Engineer: The target is a xylose isomerase-like TIM barrel domain-containing protein from Pseudomonadota.

Target sequence: MPRFAANISMMFPEYDMKDRFKAAADAGFQAVEILQPYSLTTDELNRGLEDNDLQWILLNTPMGDAARGDRGLAAIPGQQDAFNRCFDQALMYAKACHVPMIHFMAGVVPDDTDESTCLRTFEENLANAADVAGESGIQLLLEPLNGQDVPGYLIQGTARARDIISTVNRTNVRLQYDFYHLQIMQGNLAAGLKECWDVIGHIQFSSLPGRHEPQYGEVNMPHLFGVLDELGYTGWVGCEYRPKEDTRNGLSWGTFYGLGLNS

Starting nanobody, numbered sequentially: QVQLQESGGGLVQAGGSLRLSCAASGSTGEYINGGWYRQAPGKEREFVAAIINARSIYYADSVKGRFTISRDNAKNTVYLQMNSLKPEDTAVYYCAVNLDVRTFKAYWGQGTQVTVSS

Modelled complex:
């Protein structure tokens, strides 16, 4: 069975962040994703997790300066001190809250910088970060992001992600395969799962258009969840979607996965 | 409208066995996708087991090794074999089926009582 994790950065927007832990647990989730946790303390996060018997399985590195449009700093030359602070913060949260996976956000290629320079910068930072994270058993994930939502992001497809993973050559550097982003950029999602099988560390989904529940949109999500079972996928599947209406009522898709009962 | 008929409930002593059946009208031709759920008095409905697609079978931790879900696609029927029953298994058991795999839509039965006495 796909092991679904609730992305409470997006799901349960009816509640303040502190109350989303209980909301996810009450819906039948045993795990959560929290992407940008940094406005809460590790003690507050741990209380939410422990009180509700939840595992926090994924966080992102801080984006950098939001006013500047940063989407990660790891690939950005000249931002080494800011990147180091961002990664140190992400690692501190992951260690304190036992988060096994960090999305190692690359960043948007600056207009005045060679893409090849950004790629080299990213690979050096990733190799060093993977060694440090590996001391605590933490995996670093590369997620291809689509160019419509994040124009100029360094990693926009599985081919580049796989080349970086191969070049860095660390056992704790893996692919985050997000059906939403890859449907936009590549399609062919089931074949891509099989092609990338040896490097996949995490899977996420939302429907499109609109990033809603899997019962909507153009992607055959029931088929893809069946492919994960056929492949013997034992990892997590992140529910990273915007509820179209009430979150709990929108979990009708989860009936056969033990989610959203009594909605 | 799809109708589901659960049967096989009743009263049984602890350590005993029951077999629940859920027959559906209007199922699709390849697989009946189905699940079993239970609700004890004063509690929320909880997941028990599901059988989906060609080979996907899921169990709640509280029933693993004691309960077995199966199906007969020709009869549009889902089964739950319950062995080594405990008093905490006492609940109304509900069947749910999916007749259109593309939509995730679940159709629910009316429920059957299972009572496990010590």
């Amino acid at each position: 069975m796909p092991r679904f994790a609730a992305n409470i950065s997006m799901m349960f927007p009816e509640y303040d962040m502190k109350d989303r832990f209980k909301a996810a647990a009450d819906a039948g989730f045993q795990a959560v994703e929290i992407l940008q946790p940094y406005s809460l303390t590790t003690d507050e996060l741990n209380r939410g997790l422990e009180d509700n018997d939840l595992q926090w399985i994924l966080l992102n590195t801080p984006m950098g300066d939001a006013a500047r449009g940063d989407r990660g700093l790891a690939a950005i030359p000249g931002q080494q001190d800011a990147f180091n602070r961002c990664f140190d913060q992400a690692l501190m949260y992951a260690k304190a809250c036992h988060v096994p996976m960090i999305h190692f956000m690359a960043g948007v290629v600056p207009d005045d910088t060679d893409e090849s320079t950004c790629l080299r910068t990213f690979e050096e930072n990733l190799a060093n970060a993977a060694d440090v994270a590996g001391e605590s058993g933490i995996q670093l994930l590369l997620e291809p992001l689509n160019g419509q939502d994040v124009p100029g992001y360094l990693i926009q497809g599985t081919a580049r992600a796989r080349d970086i993973i191969s070049t860095v050559n660390r056992t704790n550097v893996r692919l985050q395969y997000d059906f939403y982003h890859l449907q936009i950029m590549q399609g062919n999602l089931a074949a891509g799962l099989k092609e990338c099988w040896d490097v996949i560390g995490h899977i996420q989904f939302s429907s499109l258009p609109g990033r809603h529940e899997p019962q909507y949109g153009e992607v055959n999500m029931p088929h893809l969840f069946g492919v994960l079972d056929e492949l013997g996928y034992t990892g997590w599947v992140g529910c990273e979607y915007r509820p179209k209406e009430d979150t709990r009522n929108g979990l009708s898709w989860g009936t056969f996965y033990g989610l959203g009962l009594n909605s | 409208q799809v109708q589901l008929q659960e049967s096989g409930g009743g009263l049984v002593q602890a350590g005993g066995s029951l077999r629940l059946s859920c027959a559906a009208s209007g199922s699709t031709g390849e697989y009946i996708n189905g699940g079993w759920y239970r609700q004890a008095p004063g509690k929320e409905r909880e997941f028990v087991a599901a059988i989906i697609n060609a080979r996907s079978i899921y169990y709640a931790d509280s029933v693993k090794g004691r309960f077995t879900i199966s199906r007969d696609n020709a009869k549009n029927t889902v089964y739950l074999q319950m062995n080594s029953l405990k008093p905490e298994d006492t609940a109304v058991y509900y069947c749910a089926v999916n007749l259109d795999v593309r939509t995730f839509k679940a159709y629910w039965g009316q429920g059957t009582q299972v009572t496990v006495s010590s």

Analyst: The structures, and whether binding rises or falls with each change, are computed predictions that no measurement has confirmed.

Engineer: The first design changes the binder's Arg102 to Ser in CDR3, where the arginine grazes target Asn220 and Pro222. What happens?

Analyst: It is predicted to bind worse. Serine only brushes target Gln215, and two hydrogen bonds disappear elsewhere, from binder Arg45 to target Asn262 and binder Ser56 to target Asp229. The arginine may help position the binder, though its light contacts don't show how.

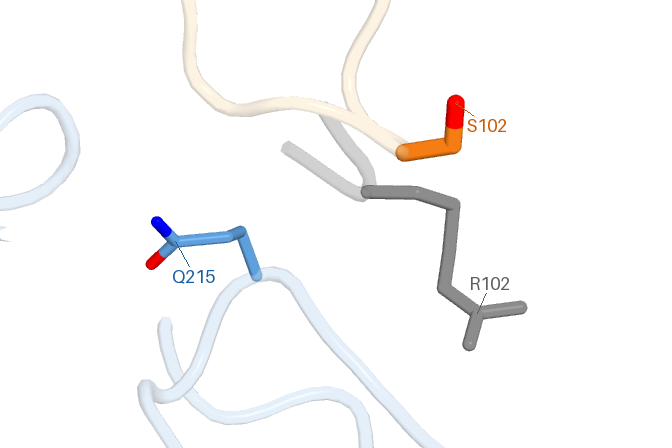
Arg102 to Ser near target Gln215, with the old side chain gray, the new one orange and target residues blue. Dashes in these pictures mark polar contacts in a single prediction; only those that persist from model to model count as bonds in the text.

Engineer: What about Phe104 to Pro? This CDR3 ring rests against target Pro214, Gln215, Met221, Pro222, Phe225 and Trp253.

Analyst: The modelled interaction gets weaker. Proline gains a backbone hydrogen bond to target Ser252 but packs only against Gln215, and binder Ser56 loses its bond. The small ring probably cannot cover this largely hydrophobic patch.

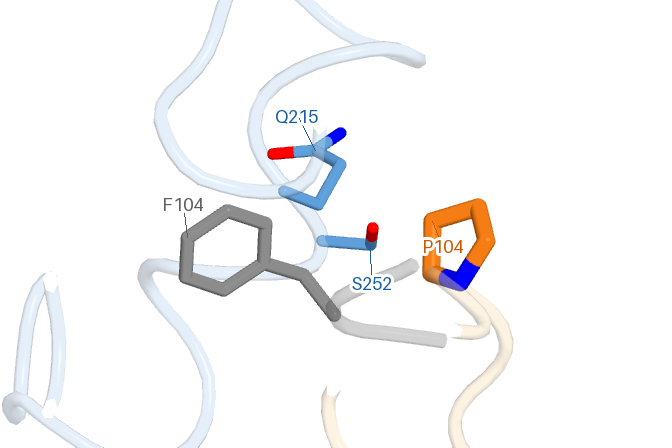
Phe104 to Pro, with target Gln215 and Ser252.

Engineer: Take Asn53 to Asp and Ser56 to Gly in CDR2, plus Val97 to Ala in CDR3. Ser56 hydrogen-bonds to target Asp229, while Asn53 skims target Gly226 and Val97 skims target Phe256.

Analyst: Predicted binding is far worse, with no reliable placement of the binder. Removing a hydroxyl and adding negative charge near the target's acidic helix could both hurt, but the mutations cannot be separated.

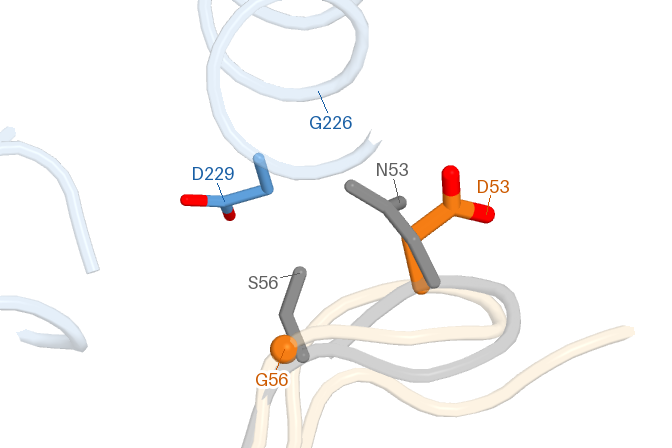
Asn53 to Asp and Ser56 to Gly, overlaid on the earlier pose near target Gly226 and Asp229.

Engineer: And Gly34 to Pro with Phe104 to Val? The CDR1 glycine lightly touches target Phe256, and Phe104 covers that hydrophobic patch.

Analyst: The pair is predicted to be very harmful, and the binding position becomes uncertain. Valine may be too small for the patch, or proline may strain a backbone that glycine leaves flexible.

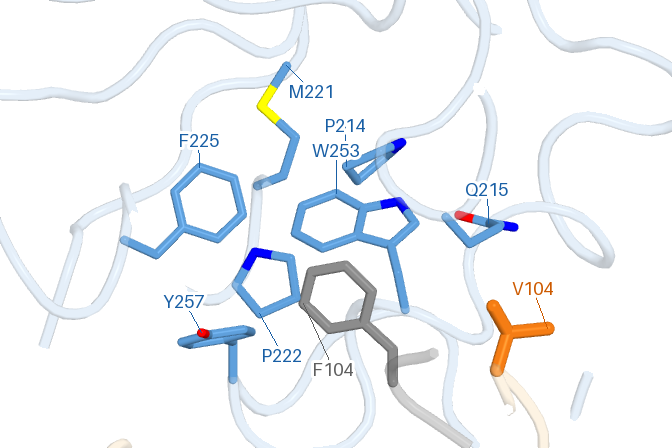
Phe104 to Val, overlaid on the earlier pose near target Pro222, Phe225 and Trp253.

Engineer: How does Phe104 to Tyr fare alone, at that same patch?

Analyst: It is predicted to bind worse. Tyrosine keeps target Gln215, Pro222 and Trp253 but loses Pro214, Met221 and Phe225. Its hydroxyl may be awkward to bury among nonpolar residues.

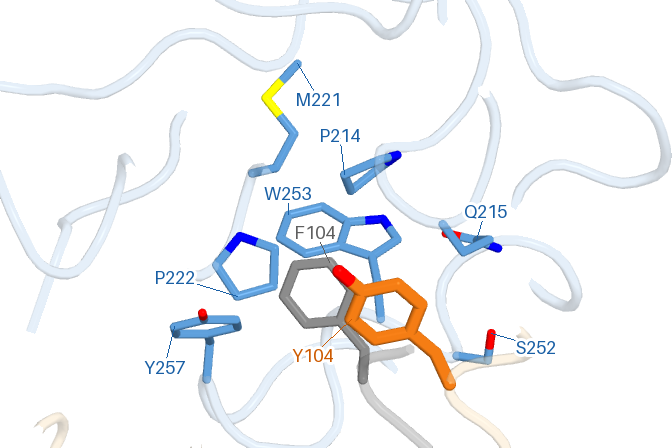
Tyrosine replacing Phe104, near target Gln215, Pro222 and Trp253.

Engineer: Consider Val101 to Pro, Phe104 to Trp and Ala106 to Val, all in CDR3. They flank and include that ring, with Val101 grazing target Pro222 and Ala106 lying against target Thr255 and Phe256.

Analyst: The modelled interaction gets stronger, and this becomes the working design. Trp104 packs against target Gln215, Pro222, Trp253 and Phe256, and its backbone hydrogen-bonds to Ser252. Binder Val106 keeps alanine's partners, while Pro101 has no consistent contact. Larger nonpolar side chains and a stiffer loop may outweigh the loss of the binder's Arg45 and Ser56 bonds, but no single mutation can be credited.

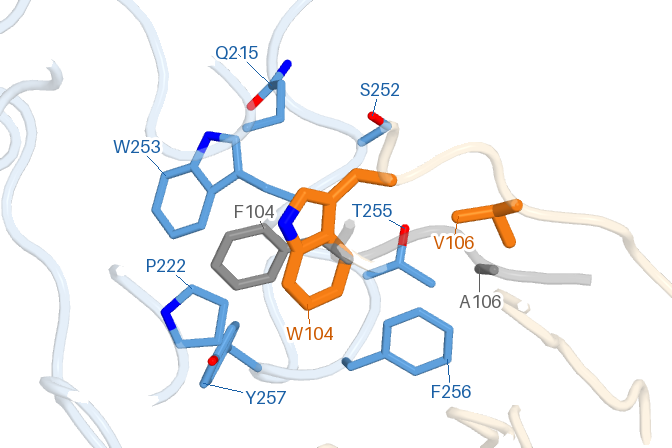
Phe104 to Trp and Ala106 to Val, with target Ser252, Trp253, Thr255 and Phe256.

Engineer: In CDR2, what about Ile52 to Leu, Arg55 to Phe and Tyr58 to Asp? Ile52 contacts target Phe256 and Tyr257, and Arg55 forms a salt bridge with target Glu230. Tyr58 lies against target Met1, Pro2, Asp229 and Tyr257, hydrogen-bonding to Asp229.

Analyst: This design is predicted to bind much worse, and the binder shifts. Leucine keeps its partners and adds target Met1, but phenylalanine makes no lasting contact and aspartate retains only Met1. Losing the salt bridge and the tyrosine ring together is a plausible cause.

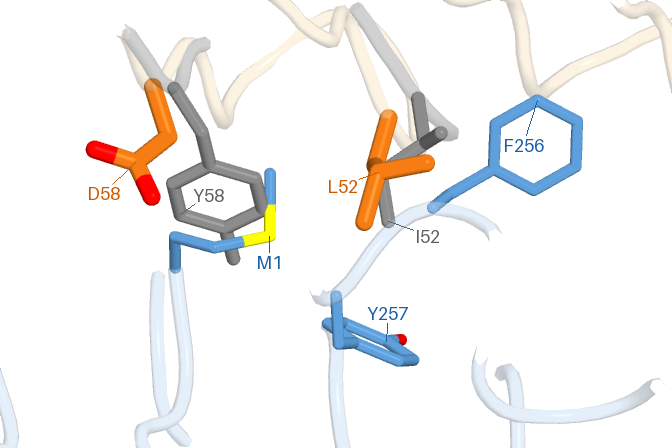
Tyr58 to Asp and Ile52 to Leu, with target Met1, Phe256 and Tyr257.

Engineer: Suppose the working design takes Ala54 to Ser and Arg102 to Ser. Ala54, in CDR2, has no regular partner, and Arg102 now brushes target Gln215.

Analyst: The pair is predicted to be harmless, though it brings no gain and is not kept. Neither serine holds a contact, and binder Asn53 loses a hydrogen bond to the backbone of target Pro222. The cost of removing Arg102 apparently depends on the surrounding sequence.

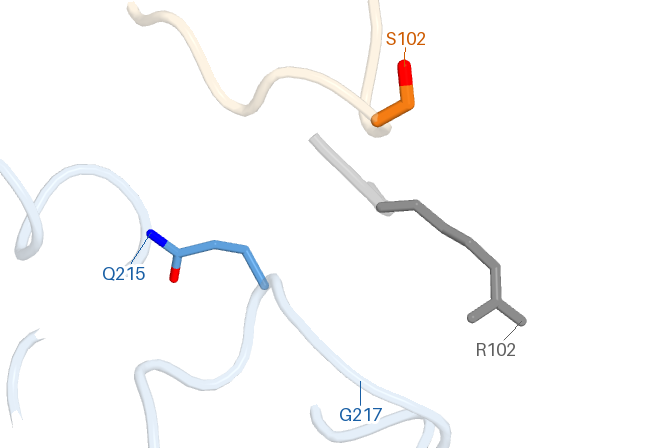
Arg102 to Ser beside target Gln215 and Gly217.

Engineer: What does Tyr58 to Glu do alone, replacing the ring that bonds to target Asp229?

Analyst: The modelled interaction gets much weaker. Glutamate touches only target Met1, the binder shifts, and its Arg55 salt bridge breaks. Binder Ser56 regains its bond to Asp229, but that doesn't compensate. Lost aromatic packing probably matters, compounded by repulsion from Asp229.

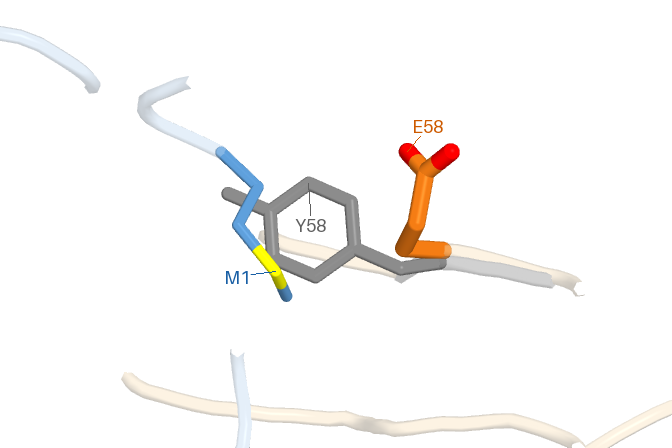
Tyr58 to Glu, with target Met1.

Engineer: Now Gly35 to Leu in CDR1, Ile52 to Val and Val97 to Phe. Gly35 and Val97 just reach target Phe256, while Ile52 rests on it and Tyr257.

Analyst: Together they are predicted to be very harmful, leaving no dependable pose. The added bulk may crowd target Phe256 or disturb the nanobody's fold, and valine may leave a gap. The individual effects are unknown.

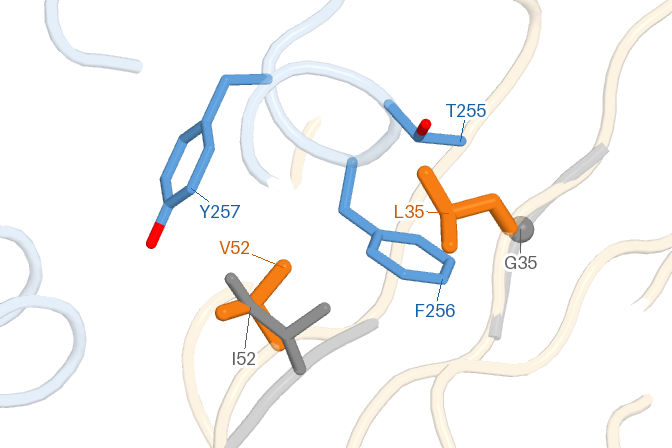
Ile52 to Val and Gly35 to Leu, overlaid on the earlier pose near target Thr255, Phe256 and Tyr257.

Engineer: And Tyr31 to Ile, at a CDR1 position with no stable target contact?

Analyst: It is predicted to bind better and joins the working design. Isoleucine has no stable contact either. Binder Glu44 and Arg45 regain target Asn262, while binder Asn53 loses its Pro222 bond and Trp104 leaves target Phe256. The effect may be indirect, as these contacts don't clearly explain it.

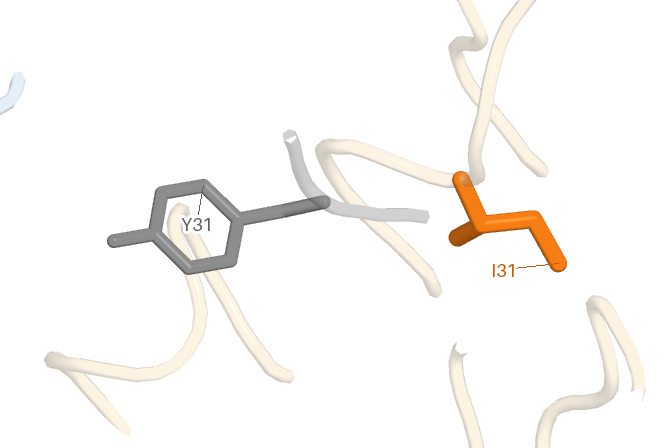
Tyr31 to Ile, with no target residue close enough to draw.

Engineer: How about Tyr58 to Trp with Trp104 to Tyr? Tyr58 still bonds to target Asp229, and Trp104 contacts target Gln215, Pro222 and Trp253.

Analyst: Predicted binding is far worse. Tyr104 keeps those partners and adds target Pro214, whereas Trp58 retains only target Met1. Position 58 seems to need tyrosine's shape and hydroxyl, although tyrosine at 104 was unfavorable earlier and may share the blame.

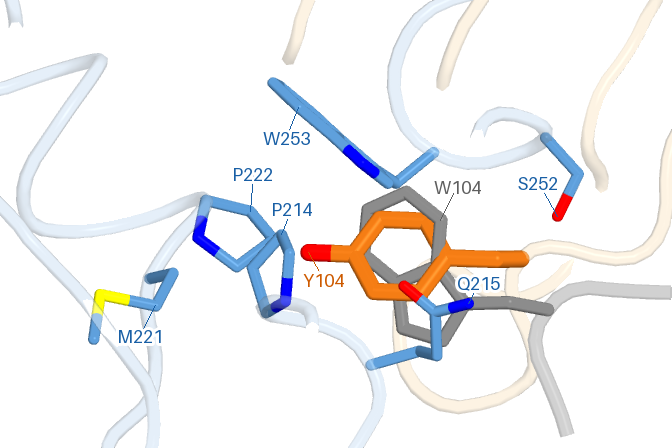
Trp104 to Tyr, with target Pro214, Gln215, Pro222 and Trp253.

Engineer: Take Gly34 to Ala, Arg55 to Gly and Tyr58 to Arg. Gly34 grazes target Phe256, and Tyr58 holds target Asp229. Arg55 now hydrogen-bonds to target His223 and touches Gly226, besides pairing with Glu230.

Analyst: The modelled interaction gets much weaker. Alanine still grazes Phe256, but glycine loses all of Arg55's partners. Arg58 touches target Met1 and bonds to the backbone of Tyr257 without pairing with Asp229. A complementary charge seems insufficient to replace what is removed.

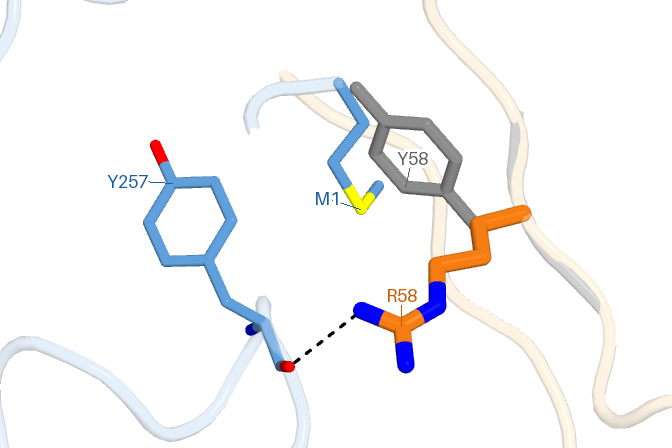
Tyr58 to Arg, with target Met1 and Tyr257.

Engineer: What about Asn98 to Arg in CDR3, where asparagine sits against target Phe256?

Analyst: It is predicted to bind about equally well, so the working design stays. Arginine also rests on Phe256, suggesting that this position tolerates polar side chains of different lengths.

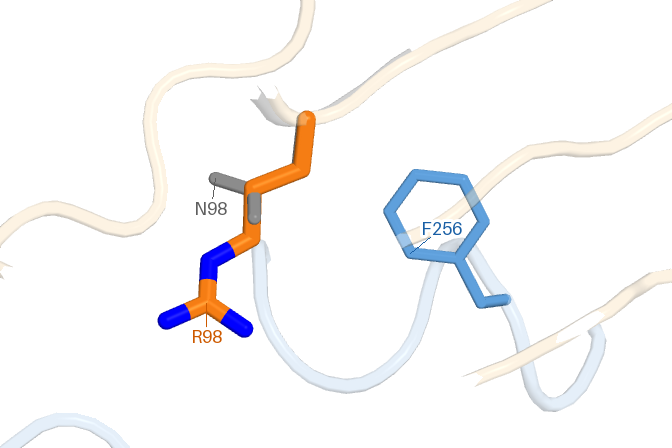
Asn98 to Arg beside target Phe256.

Engineer: And Ile52 to Met with Asn98 to Ser? Both original residues contact target Phe256, and Ile52 also meets Tyr257.

Analyst: The pair is predicted to be helpful and is carried forward. Both keep their partners, while binder Arg102 gains hydrogen bonds to the backbone of target Gln215 and Tyr216. Binder Trp104 loses target Trp253, and Val106 loses target Phe256. Flexible methionine and compact serine may let CDR3 settle differently, but neither is tested alone.

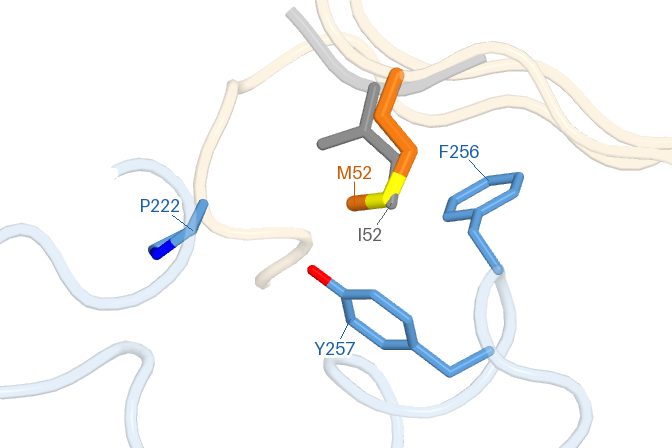
Ile52 to Met, with target Pro222, Phe256 and Tyr257.

Engineer: Which design is best overall?

Analyst: That last one, which is predicted to bind far better than the start, with a confidently modelled interface. It carries Tyr31 to Ile, Ile52 to Met, Asn98 to Ser, Val101 to Pro, Phe104 to Trp and Ala106 to Val.

Final sequence: QVQLQESGGGLVQAGGSLRLSCAASGSTGEIINGGWYRQAPGKEREFVAAIMNARSIYYADSVKGRFTISRDNAKNTVYLQMNSLKPEDTAVYYCAVSLDPRTWKVYWGQGTQVTVSS

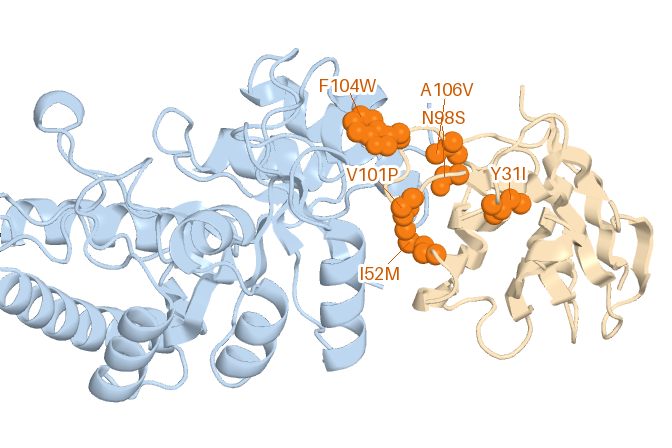
The final complex, with the target pale blue, the binder pale orange and mutated side chains as orange spheres.

Engineer: What does this target want from a binder?

Analyst: The predictions favor surrounding target Phe256 with modest side chains, here binder Asn33, Ala50, Ser98 and Thr103, plus a flexible hydrophobic residue at 52. Framework aromatics extend this surface, with binder Tyr37 and Trp108 on target Thr255 and Leu261, and binder Phe47 on target Met1 and Gly258.

They also favor a large, mostly nonpolar ring at binder position 104, near target Gln215. Polar support comes from binder Tyr58 bonding to target Asp229, Arg55 pairing with target Glu230, and Arg102 bonding to the target backbone between Gln215 and Val219.

They argue against replacing Tyr58, and against small residues or tyrosine at 104. Losing Arg55 or enlarging Gly34, Gly35 or Val97 also looks risky, though those mutations appear only in combinations.